# Substitutions in a minibinder against a Chitinophagaceae response regulator receiver domain

The target was a response regulator receiver domain-containing protein from Chitinophagaceae.

Target sequence: MISKHTILYAEDDIDDVFMVKEAFEKHDHIEVVHAFNGWEALQILNKMHSNDVLPCLLILDINMPVMDGKEALAKVRNNQHLKSIPIVLFSTSNSISDQFFAQQWSVELITKPLNYNDLEGIAREFVSRCNFEINQLKQST

Starting minibinder sequence: MSELERRIEELAREYPDNAEQIRRVFGRLEEEFGLETAERLVDRFERAEPKRVDRFLDIIEELLQ

Predicted complex (target, then binder):
Amino acid sequence: MISKHTILYAEDDIDDVFMVKEAFEKHDHIEVVHAFNGWEALQILNKMHSNDVLPCLLILDINMPVMDGKEALAKVRNNQHLKSIPIVLFSTSNSISDQFFAQQWSVELITKPLNYNDLEGIAREFVSRCNFEINQLKQST
Amino acid sequence: MSELERRIEELAREYPDNAEQIRRVFGRLEEEFGLETAERLVDRFERAEPKRVDRFLDIIEELLQ
């Protein structure tokens, strides 16, 4: 049985979800799980937590319906059980307000490429931000 | 026949082994996510290398779960 790590990607544009999943084709130890917005991402995180697992990375698009990425980030960081999850913002925009928001919450803002011609580079960037030991800290103290 | 339907049928003829899957997944994409989203993914499929067609369609089915 191969142990898999989860990257949770919250994004309403399924074309972008497709490209990120494609970028991880050759990373068989990582599963990209998709949420359509921040609300669904929180539901998935709570369900994973109830099973004693967390994703090694949460990728949030900023602009999503129902609950956007900024609200989702704040909710994750204010949740005692979820706050340790590494988060990156992945957006088509690098506006000054988005940059200040990322700075305020000490997360990276990664700008979506104009085209996805370097999928391996995209995967490497996300892998470098994963905490692959996130579920190992539950050992007895 | 809409232009999207014409493009889907052309792809089904180009990839006869995947024809039923192509029609099913792109039809469901339009129903669930709208015409604009379905058109973008059809455009991406049309540009995909033939050897990646099976993977492409599997990802779309995952997104439809």

All structures and binding effects described here were computed, and none was measured.

## 1. Phe33Tyr

Phe33, in helix 2 of the starting binder, lay against target Ile14 and Phe36. Replacing it with tyrosine left predicted affinity essentially unchanged, and the starting design remained the incumbent. Tyr33 touched the same residues, although binder Leu41 lost contact with target Ile14. The shared aromatic ring probably did the work, with the added hydroxyl bringing no evident benefit.

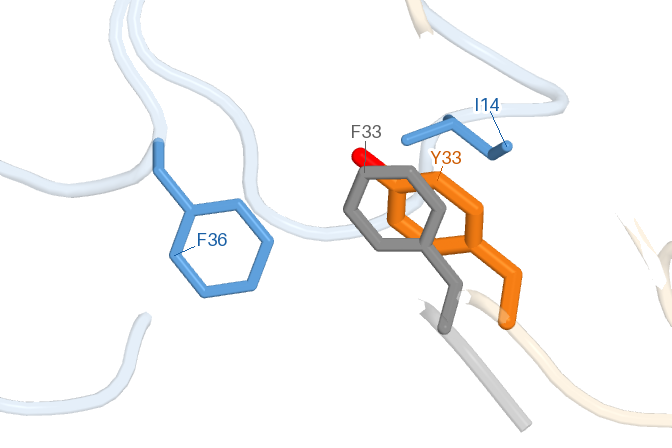
Phe33Tyr beside target Ile14 and Phe36, with the old side chain in gray, the new one in orange and target residues in blue. Only one of the repeated predictions is pictured each time, with dashes for its possible hydrogen bonds; only those that persist from model to model count as bonds in the text.

## 2. Arg40Leu

Binder Arg40, in helix 3, formed a salt bridge with target Asp13. With leucine in its place, predicted affinity decreased. The complex could not be modelled reliably, so new contacts were unknown. Leucine lacks arginine's charged, hydrogen-bonding guanidinium group and was probably a poor partner for this acidic part of the target.

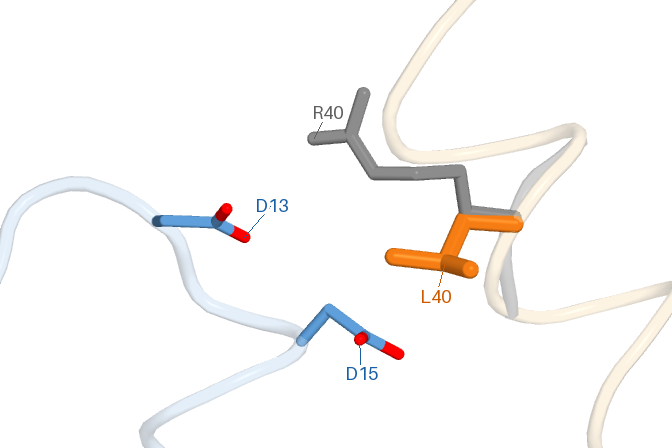
Arg40Leu laid onto the earlier design's pose, with target Asp13 and Asp15.

## 3. Arg40Met

The same arginine, paired with target Asp13, was next replaced by methionine. This design also had lower predicted affinity than the incumbent, and its position on the target was uncertain. Methionine is long and flexible but uncharged, which suggested that reach alone could not replace arginine's polar tip.

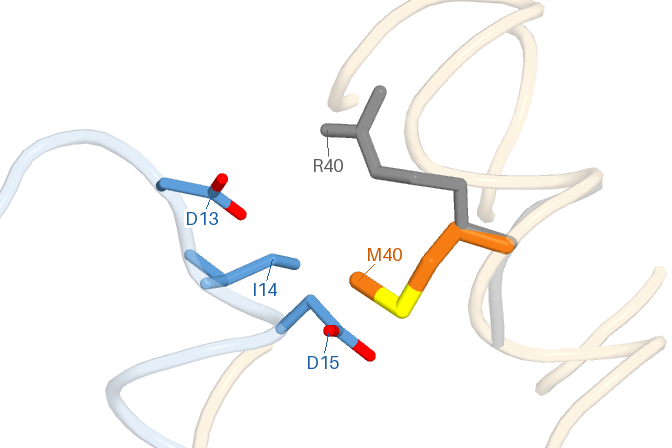
Arg40Met laid onto the earlier design's pose, with target Asp13, Ile14 and Asp15.

## 4. Arg44Leu

One turn further along helix 3, binder Arg44 rested against target Asp15 and Met19 and formed a salt bridge with Asp15. Substituting leucine decreased predicted affinity. No dependable binding arrangement emerged. Leucine might suit a methionine neighbor, but it cannot pair with a carboxylate, and losing that pairing was a plausible cause.

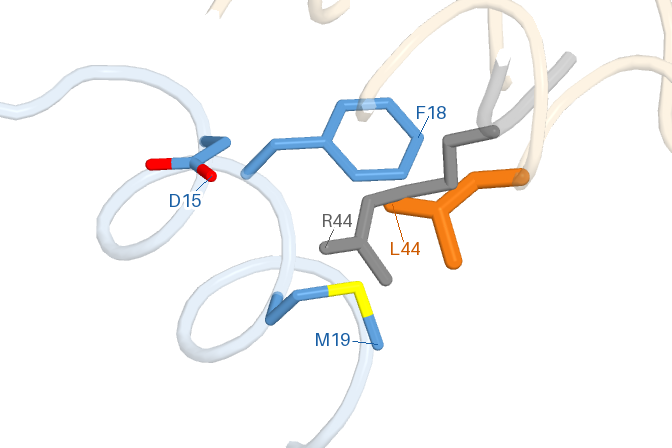
Arg44Leu with target Asp15, Phe18 and Met19.

## 5. Ile59Arg

Ile59, in binder helix 4, contacted target Phe18, Lys21 and Glu22. Predicted affinity fell when it became arginine, and the model did not settle on a trustworthy complex. Although arginine could in principle pair with Glu22, the substitution probably sacrificed compact hydrophobic contact with Phe18 and brought a positive charge close to Lys21.

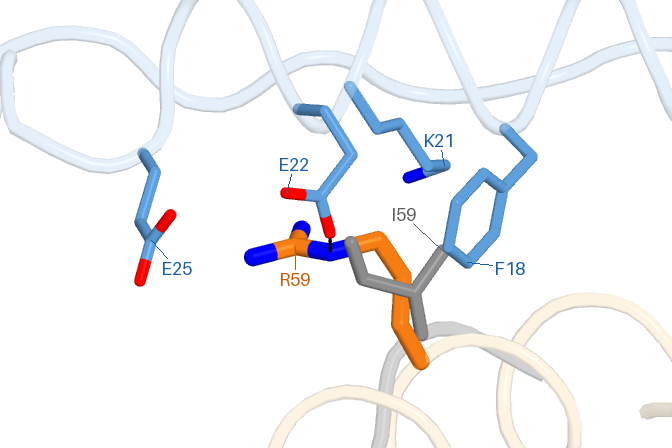
Ile59Arg with target Phe18, Lys21, Glu22 and Glu25.

## 6. Leu41Phe

Binder Leu41, in helix 3, sat against target Ile14, Asp15 and Phe18. Changing it to phenylalanine produced a large increase in predicted affinity, and this design became the incumbent.

Phe41 touched the same residues, so the gain probably came from a better fit: a broad aromatic ring could fill more of the space between Ile14 and Phe18. The increase came despite the loss of salt bridges from binder Arg40 to target Asp13 and from binder Arg55 to target Glu22. Arg40 now paired with target Asp15 instead.

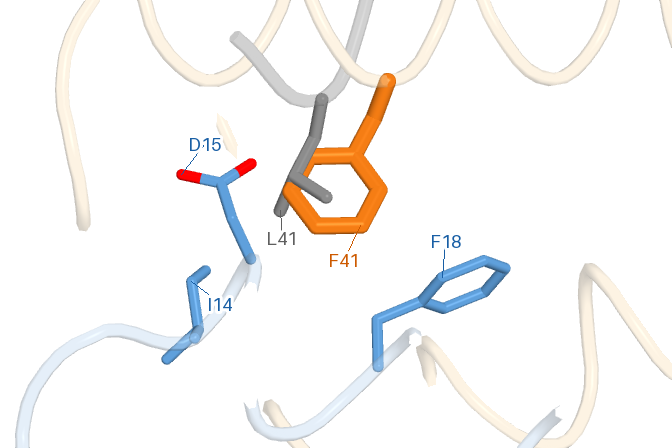
Leu41Phe with target Ile14, Asp15 and Phe18.

## 7. Phe56Lys

In helix 4 of the new incumbent, Phe56 contacted target Phe18. Lysine at this position lowered predicted affinity.

Lys56 still touched Phe18 and added a salt bridge with target Glu22. Elsewhere, binder Phe33 lost contact with target Phe36, binder Arg55 lost its hydrogen bond to the backbone of target Lys21, and binder Leu63 exchanged contact with Lys21 for target His34. The new charge pair apparently did not make up for the missing aromatic ring and the accompanying shifts.

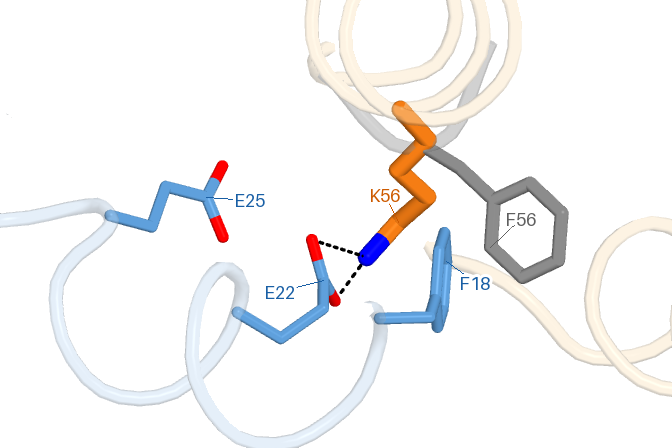
Phe56Lys with target Phe18, Glu22 and Glu25.

## 8. Arg40Lys

Binder Arg40, now salt-bridged to target Asp15, was replaced by lysine. The result was a decrease in predicted affinity. Lys40 kept the salt bridge and binder Arg44 gained contact with target Met19, so the contacts did not explain the decrease. Positive charge alone was apparently insufficient, perhaps because arginine reaches further and can share more hydrogen bonds with a carboxylate.

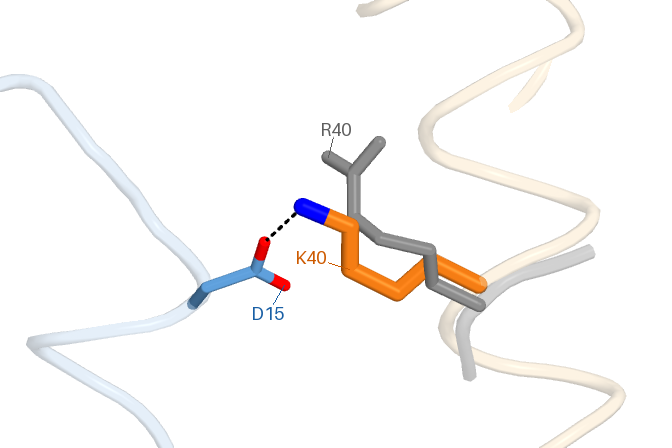
Arg40Lys with target Asp15.

## 9. Thr37Asn

Thr37, in binder helix 3, lay against target Ile14. The asparagine design had lower predicted affinity than the incumbent. Asn37 still touched Ile14, and no lost contact accounted for the result. Threonine offers a methyl group to a hydrophobic neighbor, and asparagine's polar amide may have been a poorer match.

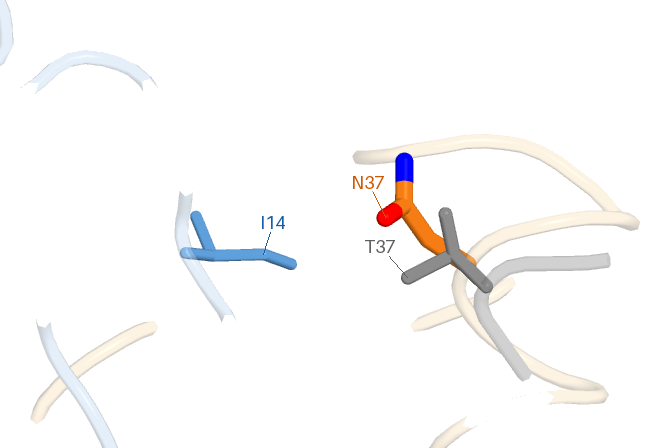
Thr37Asn with target Ile14.

## 10. Arg52His

Binder Arg52, in helix 4, formed salt bridges with target Glu22 and Glu25, the latter in a loop. Predicted affinity decreased sharply with histidine in its place. His52 made no persistent contact with the target. Being shorter and mostly uncharged at neutral pH, histidine probably could neither reach the glutamates nor complement their charge.

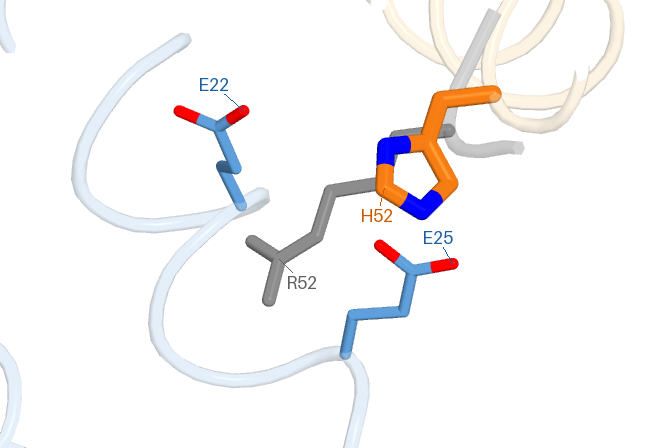
Arg52His with target Glu22 and Glu25.

## 11. Arg52Leu

Leucine was then placed at binder position 52, where the incumbent's arginine bridged target Glu22 and Glu25. A large decrease in predicted affinity followed. Like histidine, leucine failed to stay in contact with the target. Similar results from such different side chains suggested that the cost lay in removing arginine's long, positively charged reach.

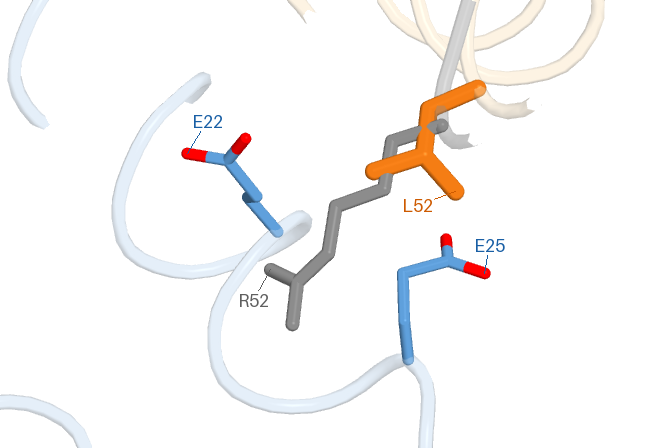
Arg52Leu with target Glu22 and Glu25.

## 12. Arg40Ile

This design exchanged binder Arg40, the partner of target Asp15, for isoleucine. Predicted affinity dropped steeply, and the binder could not be placed with confidence. Isoleucine offers nothing to an aspartate, and its branching near the backbone is less favorable in a helix. Together with the leucine, methionine and lysine designs, the result pointed to a preference for arginine itself.

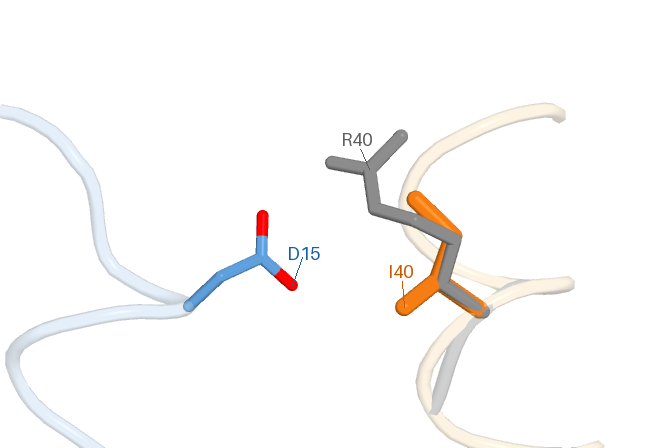
Arg40Ile laid onto the earlier design's pose, with target Asp15.

## 13. Leu63Met

Near the end of binder helix 4, Leu63 touched target Val17, Phe18 and Lys21. Methionine made no appreciable difference to predicted affinity, and the incumbent was retained. Met63 contacted the same residues. A flexible hydrophobic chain could apparently cover this surface about as well as leucine, without finding any new partner.

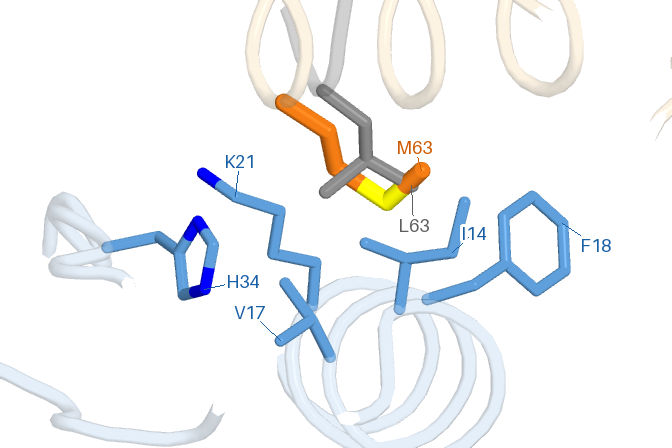
Leu63Met with target Ile14, Val17, Phe18, Lys21 and His34.

## 14. Phe56Arg

Binder Phe56, which lay against target Phe18, was changed to arginine. This substitution decreased predicted affinity. Arg56 touched Phe18 and formed a salt bridge with target Glu22, while binder Leu63 lost contact with target Lys21. As with lysine, an added salt bridge seemed to be worth less than the aromatic contact it replaced.

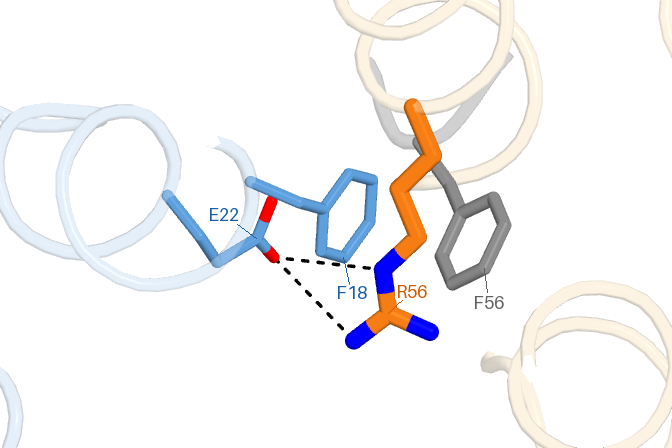
Phe56Arg with target Phe18 and Glu22.

## 15. Asp58Arg

Asp58, in binder helix 4, had no lasting contact with the target. Reversing its charge with arginine increased predicted affinity, and the design carrying Leu41Phe/Asp58Arg became the incumbent.

Arg58 did not engage the target either, so direct contacts could not explain the increase. One possibility was a more favorable long-range attraction to an acidic target surface. Another was a more stable helix 4, since arginine favors helices more than aspartate does.

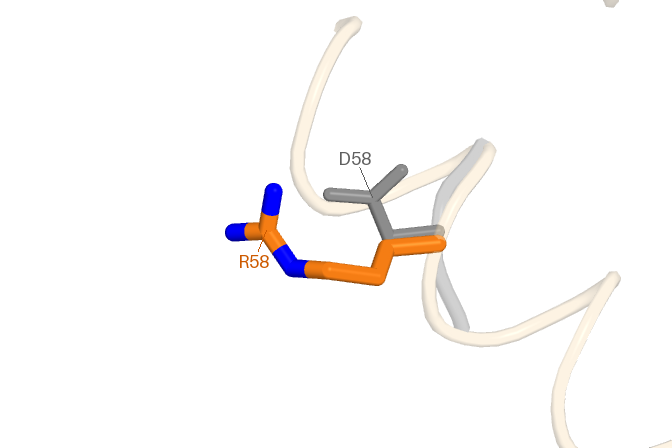
Asp58Arg, with no target residue close enough to be drawn.

## 16. Thr37Asn in the Arg58 background

Binder Thr37, still against target Ile14, was replaced by asparagine in the new incumbent. This time predicted affinity decreased by a large margin. Asn37 kept the Ile14 contact, while binder Arg44 no longer lay closely against target Asp15. That small change did not clearly explain the size of the decrease, but its direction in both backgrounds supported a poor match between the amide and Ile14.

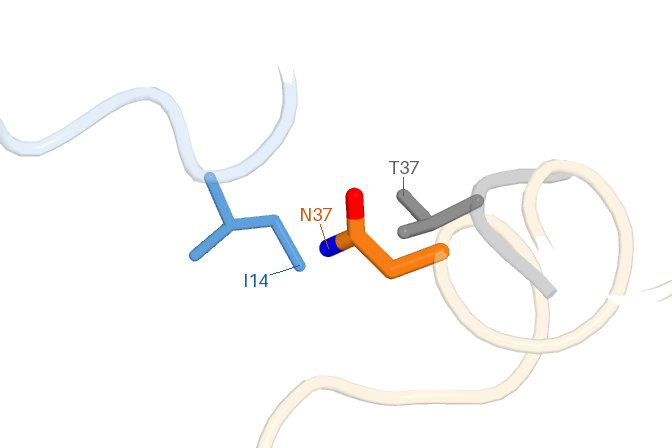
Thr37Asn with target Ile14.

## 17. Leu63Ile

Binder Leu63, in contact with target Val17, Phe18 and Lys21, was replaced by its isomer isoleucine. Predicted affinity increased, and the substitution was carried forward with Phe41 and Arg58.

Ile63 kept Val17 and Phe18 but exchanged Lys21 for target Ile14, making its partners entirely hydrophobic. Binder Arg44 lost its close fit against target Asp15, although their salt bridge remained. Since methionine had changed little, the gain probably reflected isoleucine's particular branching, which directed it toward Ile14.

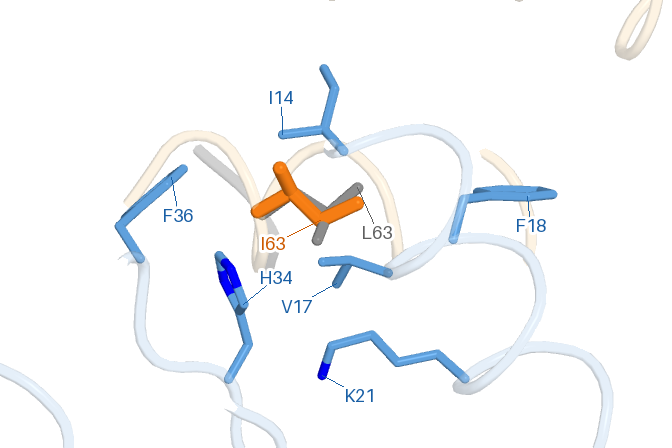
Leu63Ile with target Ile14, Val17, Phe18, Lys21, His34 and Phe36.

## 18. Ile60Leu

Ile60, in binder helix 4, touched target Phe18. With leucine there, predicted affinity stayed about level, and the incumbent was kept. Leu60 made the same contact, suggesting that this position needed hydrophobic bulk but was less sensitive to branching than position 63.

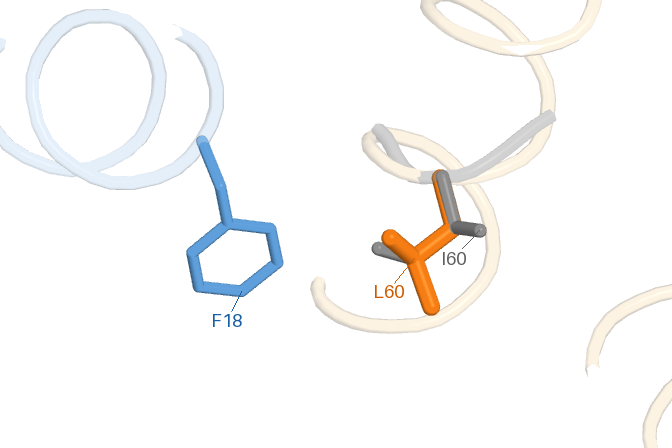
Ile60Leu with target Phe18.

## Final design and target preferences

The best design carried Leu41Phe/Asp58Arg/Leu63Ile. Its predicted affinity was far higher than that of the starting binder, and its interface was modelled with confidence.

Final sequence: MSELERRIEELAREYPDNAEQIRRVFGRLEEEFGLETAERFVDRFERAEPKRVDRFLRIIEEILQ

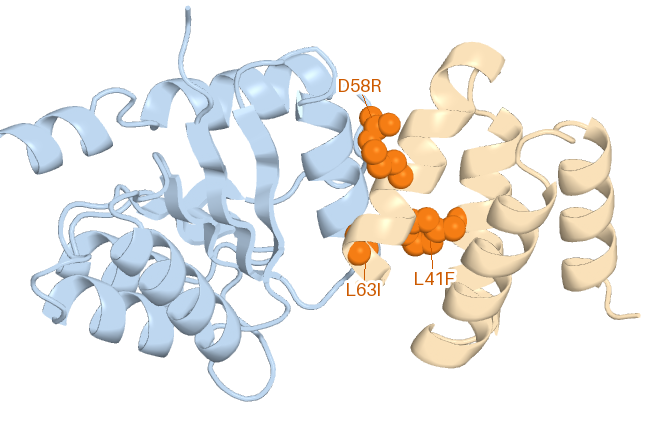
The whole final complex, with the target in pale blue, the binder in pale orange and the side chains that differ from the start as orange spheres.

The predictions favored close hydrophobic coverage of target Ile14, Val17 and Phe18. Binder Phe41 and Ile63 each reached both Ile14 and Phe18, while Phe56, Ile59 and Ile60 also gathered around Phe18. An aromatic ring was preferred at binder positions 41 and 56, and isoleucine at 63. Position 60 accepted either isoleucine or leucine. Beside target Ile14, binder position 33 accepted phenylalanine or tyrosine, and position 37 favored threonine over asparagine.

Around this patch, the predictions favored arginines facing the target's acidic residues. In the final model, binder Arg40 and Arg44 paired with target Asp15, and binder Arg52 with target Glu25. Arginine was also preferred to aspartate at binder position 58, without direct contact. Target Lys21 formed a salt bridge with binder Glu62 and a backbone hydrogen bond with binder Arg55, though neither binder position was varied.

The changes to avoid, according to these predictions, were replacing the arginines at binder positions 40, 44 and 52, even with lysine at 40, and putting positive charges at 56 or 59. The target appeared to want well-fitted nonpolar side chains around Phe18, with charged partners kept to the rim.